Biochemist: A methionine on a helix sits in the middle of our site on Neorickettsia TsaE, a tRNA threonylcarbamoyladenosine biosynthesis protein.

The target sequence is: MEIKYALDEINQVARMIVSILNGKRTILLRGELGAGKTHLSAEIIRCLFVKMDLVVRSPTYSIVNIYRSDGYDIAHLDLYRVKSTEELYELGLQEILKNYFCLIEWPEVMKNSFINASEVLHITIAVIGDDKRILHLN

The starting minibinder, 87 residues long, is: NERAKRAIVEEGVGMWKFLMKNNDVPASEEVAEAIRKLSKKLVHGKISVEKYKKDGEKAVEKVYGGLKDAFFAFYVVKSILVRALNQ

Co-folded model of the target and the binder:
Amino acid sequence: MEIKYALDEINQVARMIVSILNGKRTILLRGELGAGKTHLSAEIIRCLFVKMDLVVRSPTYSIVNIYRSDGYDIAHLDLYRVKSTEELYELGLQEILKNYFCLIEWPEVMKNSFINASEVLHITIAVIGDDKRILHLN
Amino acid sequence: NERAKRAIVEEGVGMWKFLMKNNDVPASEEVAEAIRKLSKKLVHGKISVEKYKKDGEKAVEKVYGGLKDAFFAFYVVKSILVRALNQ
């Protein structure tokens, strides 16, 4: 499924993504640098936290940011700087995937052993203009 | 909570139009109005989710036939409304 959007439509994109999760607990978010992965991730997190005005920071350097609210816990990850599967185990990724709703940017370092296909939504963002993106959903 | 019901109905219609436009399919005003009317009935408890689904599918099929993107857009609207009603 492909969906084109302008950057000012990001809230509608995030609301659509939340509506189709259907019990999935993990989003794997792909796209080139500057495609807007963190921007979309932040909007999805805000949609999941109904009652919070949440400041969402990029996890590029921290690797993991944890957001906790009444009844909902989210791990926001950026694996861009992770070089190996060993680093994923040292990070405790299996425990994180088990205990949190996970939003994972740059998931390409993850091997299939971390991925349960029935619990994962795959999203790819492609740039098609200064203000325009295509969202691919799998 | 009539203001919240009106808001979620219009969010659903807006989502329909957004998804149709962004799939390069002309958004039928006939279908948008049918969705609005059915959505009002649903949020006021006048029809079941099952009847909403069946009648919405008929409205989409009448204009778009079996076009998968039009049915996808309708199912997203249904999911938004059902999620809101369960909160």

How do they meet?

Structural biologist: Every structure and binding outcome here is computed, not measured. The binder's first and fourth helices face the site, with M15, L19 and V76 against that methionine, target M16. Binder F18 lies between a target strand and helix, while binder E11, K21 and D24 form salt bridges with target R15, E9 and K4, respectively.

Biochemist: Is the S79N candidate a gain or a loss for binding?

Structural biologist: A predicted gain. On helix 4, serine rests against target S19. Asparagine keeps that contact and hydrogen-bonds to the S19 backbone, so its longer reach may be what helps. Binder R83 also bonds to the backbone of target C47 and L48, while binder N22 loses its bond to target E9. This becomes the working design.

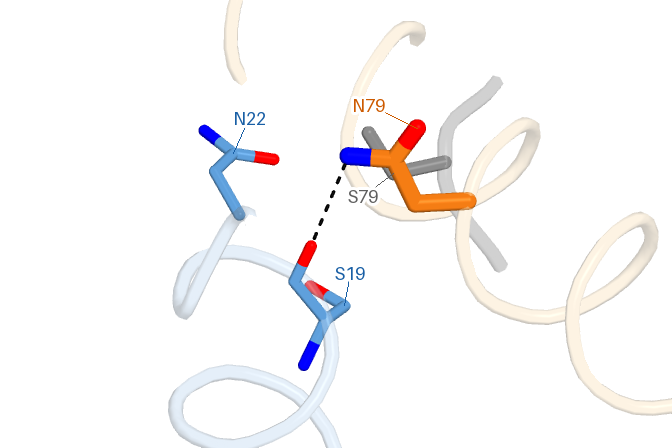
S79N near target S19 and N22, with the old side chain gray, the new one orange and target residues blue. The close-ups each come from a single predicted structure, whose polar contacts are dashed; the description keeps to bonds found in a majority of the models.

Biochemist: How does D69Q compare with the working design?

Structural biologist: It is predicted to outperform it, and is carried forward. Neither side chain at this helix 4 position steadily touches the target, so any benefit from removing the charge seems indirect. Binder F72 gains packing against target I3 and M16, while binder F18 leaves I3 and R83 loses its new bonds.

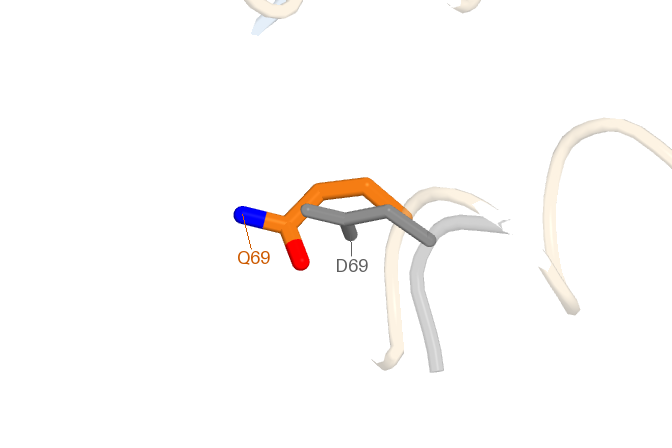
D69Q, with no target residue near enough to draw.

Biochemist: Does L19F with F72Y outperform the working design?

Structural biologist: No, it is predicted to fall far short. Binder L19 and F72 both cover target I3 and M16, with F72 also reaching M1 and I20. The candidate has no reliable placement. Extra bulk or a hydroxyl may suit this greasy patch poorly, but their effects can't be separated.

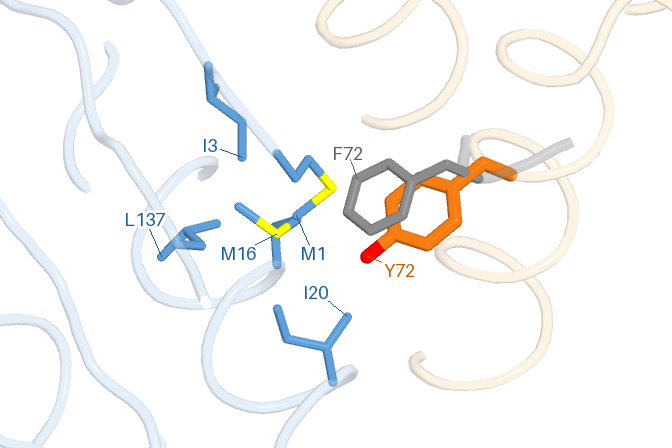
F72Y among target M1, I3, M16, I20 and L137.

Biochemist: Good or bad for binding: L19I?

Structural biologist: Neither, by prediction. Isoleucine branches nearer the backbone of helix 1, keeping target M16 but missing I3, and binder N22 loses a bond to the target K4 backbone. A similarly sized hydrophobic residue seems tolerated, but leucine stays.

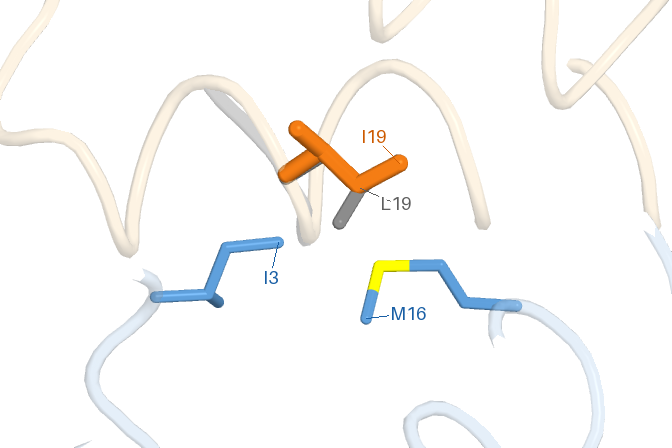
L19I beside target I3 and M16.

Biochemist: Does F18K with N79L lose or gain affinity?

Structural biologist: It loses a great deal of predicted affinity. Binder F18 normally nestles against target E9, Q12 and V13, and N79 bonds to target S19. No convincing complex emerges here, perhaps because both the aromatic ring and the hydrogen-bonding amide are gone.

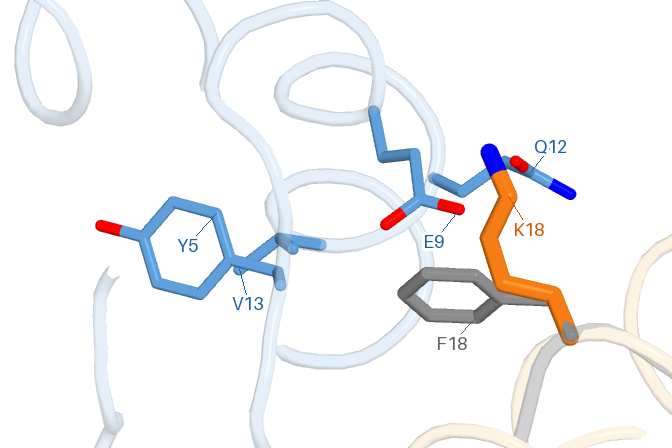
F18K laid onto the working design's pose, with target Y5, E9, Q12 and V13.

Biochemist: Is Q87M a gain or a loss?

Structural biologist: Seemingly a wash in the predictions. The binder's last residue only grazes target V50 as glutamine, and methionine finds no lasting contact. Glutamine remains.

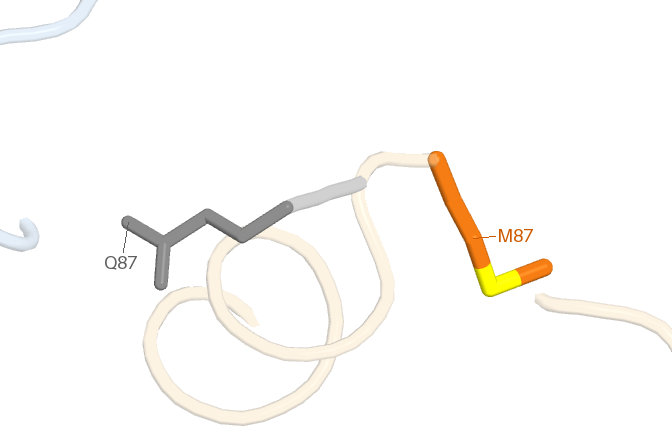
Q87M with the old binder laid onto the new pose and no target residue near enough to draw.

Biochemist: How does M15Q measure up?

Structural biologist: It probably underperforms the working design. Binder M15, on helix 1, lies against target Q12 and M16. Glutamine keeps Q12 and bonds to its backbone, but loses M16. Although binder R83 also gains a backbone bond to target L48, the prediction suggests that nonpolar packing is worth more here.

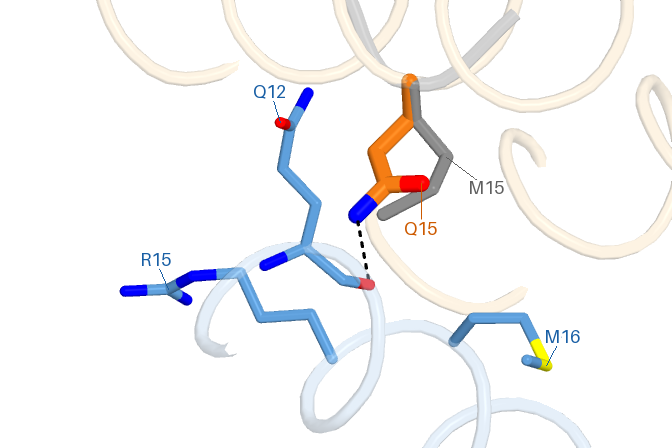
M15Q beside target Q12, R15 and M16.

Biochemist: Does N22S with N23M outperform the working design?

Structural biologist: Yes, by a large predicted margin. At the end of helix 1, binder N23 only brushes target M1, E2 and I3, whereas methionine settles against M1 and I3. Serine at 22 preserves the hydrogen bonds to the target K4 backbone, though not asparagine's packing. Binder D24 now leans on K4, and binder Y75 on target I20. Better hydrophobic coverage is a plausible reason, though neither change is tested alone. Both enter the working design.

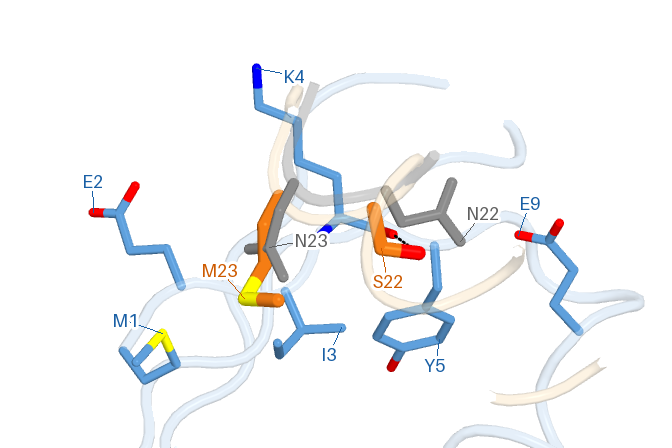
N22S and N23M alongside target M1, E2, I3, K4, Y5 and E9.

Biochemist: Good or bad: M15R with F72H?

Structural biologist: Very bad for predicted binding. In the working design, M15 touches target Q12, and F72 spans target M1, I3, M16 and I20. The candidate finds no dependable pose. Arginine might be repelled by target R15, and histidine is more polar than phenylalanine; either could contribute.

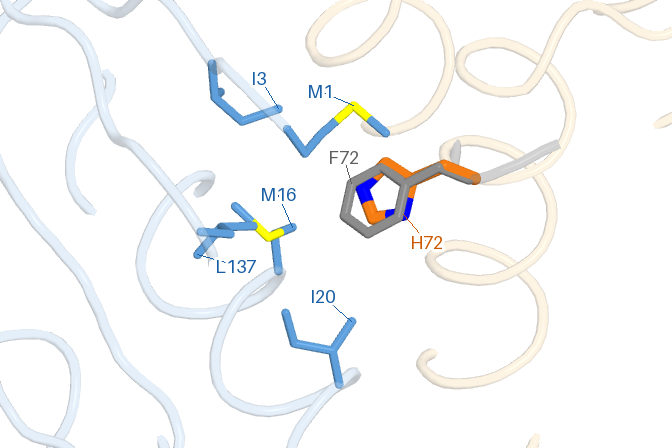
F72H laid onto the working design's pose, with target M1, I3, M16, I20 and L137.

Biochemist: Does M15G with F18Y lose or gain affinity?

Structural biologist: It is expected to lose heavily. Glycine gives up methionine's contact with target Q12 and generally favors helices less. Tyrosine hydrogen-bonds to target E9 but loses phenylalanine's packing against Y5 and V13. Binder K21 also loses its salt bridge to E9, and Y75 leaves target I20.

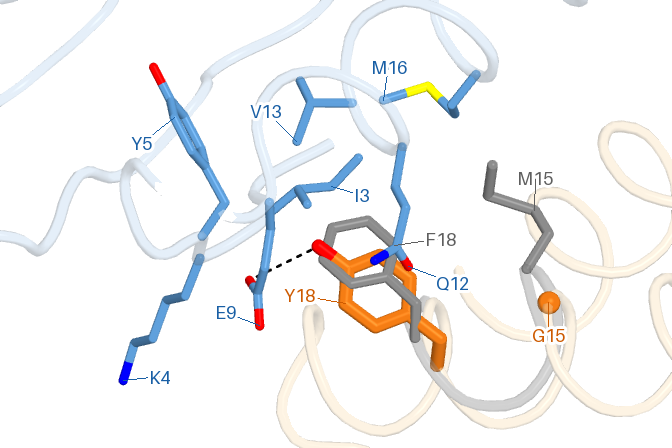
F18Y and M15G with nearby target residues including Y5, E9, Q12, V13 and M16.

Biochemist: And F18Y with I80S, gain or loss?

Structural biologist: A large predicted loss. Binder I80 skims target R15 and S19; serine bonds to S19, and binder M15 picks up target R15. Yet tyrosine again trades target Y5 and V13 for a bond to E9, and the same K21 and Y75 contacts vanish. The repetition suggests that the hydroxyl displaces the ring, although F18Y never appears alone.

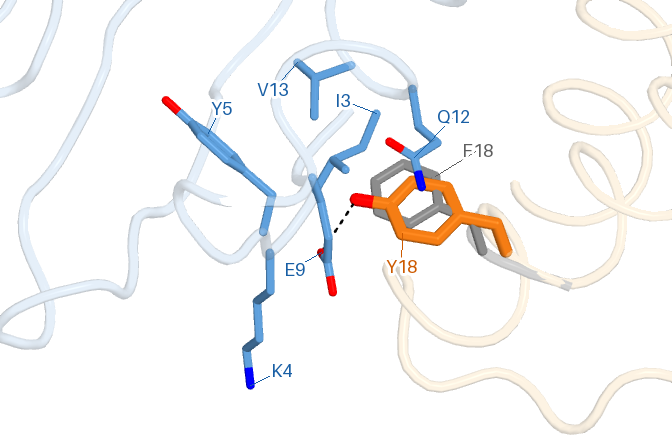
F18Y among target I3, K4, Y5, E9, Q12 and V13.

Biochemist: How does K21R with S22Q compare?

Structural biologist: It is predicted to underperform the working design. Arginine retains the salt bridge to target E9. Glutamine touches target K4 and keeps the backbone-to-backbone bond, but lacks serine's additional bond to that backbone, and binder D24 stops packing there. A short side chain may fit this strand better, though arginine could share the blame.

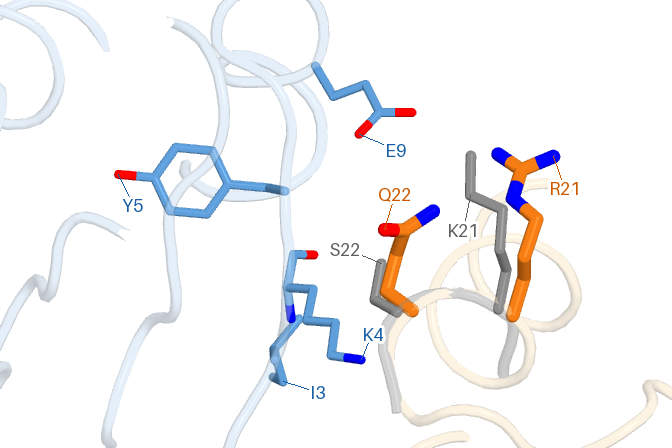
S22Q and K21R beside target I3, K4, Y5 and E9.

Biochemist: Does Y75H outperform the working design?

Structural biologist: No, they perform alike in the predictions. Histidine gives up tyrosine's contact with target I20, while binder I80 meets target R15 and binder R83 bonds to the target L48 backbone, possibly compensating. Tyrosine stays.

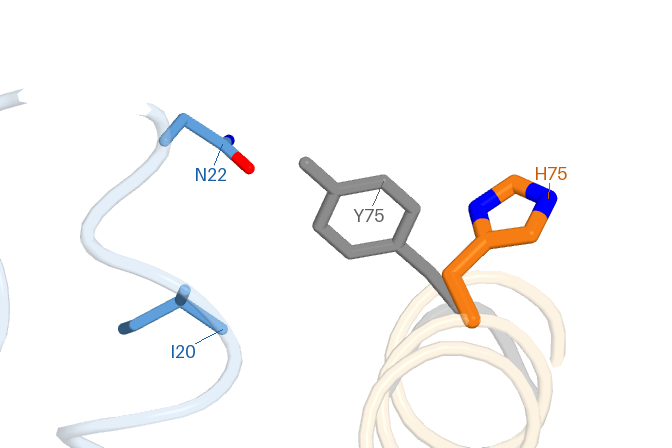
Y75H near target I20 and N22.

Biochemist: Good or bad: M15N with F18T?

Structural biologist: Bad, with a large predicted drop. Asparagine loses hold of target Q12, and threonine scarcely reaches E9 and Q12, where the ring also covers Y5 and V13. Binder L19, K21 and Y75 lose target M16, E9 and I20, respectively. These smaller polar residues probably leave helix 1 poorly seated.

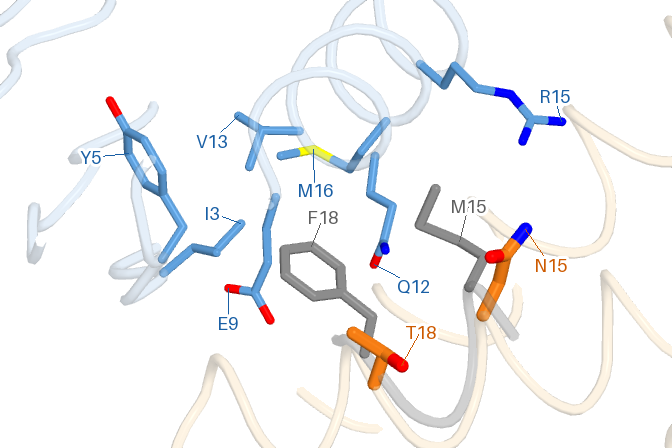
F18T and M15N facing target I3, Y5, E9, Q12, V13, R15 and M16.

Biochemist: Does E11D lose or gain affinity?

Structural biologist: Neither, as modelled. The shorter acid on helix 1 keeps the salt bridge to target R15 but no longer packs against it, while binder M15 now does. Keeping the charge may be enough. Glutamate remains.

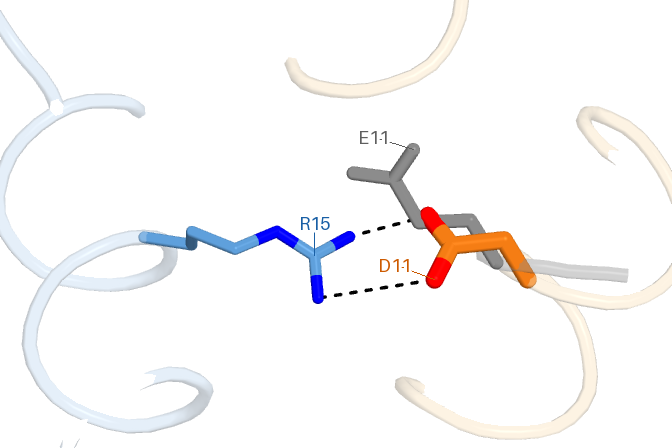
E11D beside target R15.

Biochemist: Is V76R a gain or a loss?

Structural biologist: A predicted loss. Arginine on helix 4 keeps valine's contact with target M16, adds I20 and bonds to S19. Binder I80 and R83 gain contacts too, but D24 and Y75 lose packing against target K4 and I20. The contacts don't readily explain the outcome; placing a charge against a hydrophobic surface may be costly.

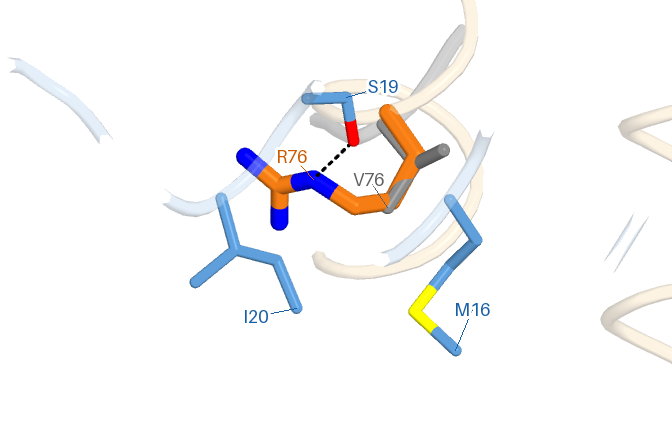
V76R near target M16, S19 and I20.

Biochemist: How does F18S with D24Y compare?

Structural biologist: It is predicted to underperform by a wide margin. Serine removes the ring that covers target Y5, E9, Q12 and V13, while tyrosine removes the loop charge that pairs with target K4. With no trustworthy pose, new contacts can't be assigned.

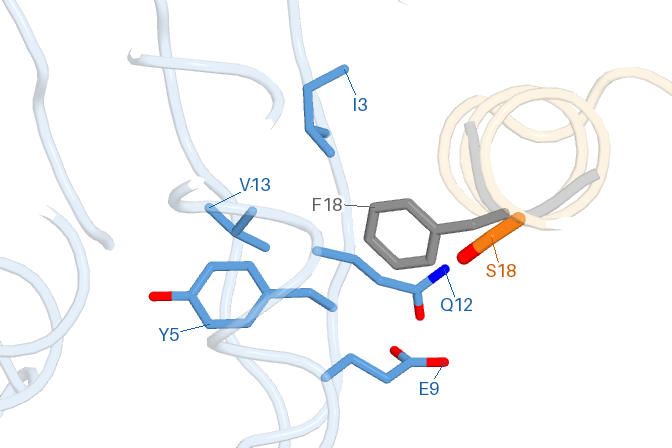
F18S laid onto the working design's pose, with target I3, Y5, E9, Q12 and V13.

Biochemist: Which design ranks highest overall?

Structural biologist: The one carrying N22S, N23M, D69Q and S79N. Its predicted interface is confident, and it ranks far above the start.

Its sequence is: NERAKRAIVEEGVGMWKFLMKSMDVPASEEVAEAIRKLSKKLVHGKISVEKYKKDGEKAVEKVYGGLKQAFFAFYVVKNILVRALNQ

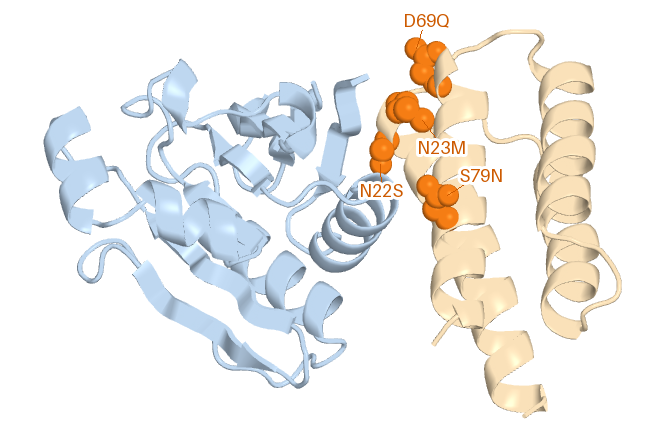
The final complex, with the target pale blue, the binder pale orange and side chains that differ from the start as orange spheres.

Biochemist: What does this target want from a binder?

Structural biologist: The predictions favor a hydrophobic center: binder F18 against target Y5, E9, Q12 and V13, binder M15 against Q12, and binder L19, M23, F72 and V76 over the patch formed by target M1, I3, M16 and I20. Isoleucine also serves at 19.

Around it, they favor compact polar residues that bond to the target backbone, binder S22 at K4 and N79 at S19, plus glutamine over aspartate at 69. The best design keeps acids at 11 and 24 opposite target R15 and K4, and a base at 21 opposite target E9. Binder positions 11, 75 and 87 show some latitude.

They disfavor glutamine at 15 and arginine at 76, despite the added hydrogen bonds. They also favor leaving F18 and F72 alone: every candidate replacing either, even with tyrosine, fares far worse, though each carries a second change.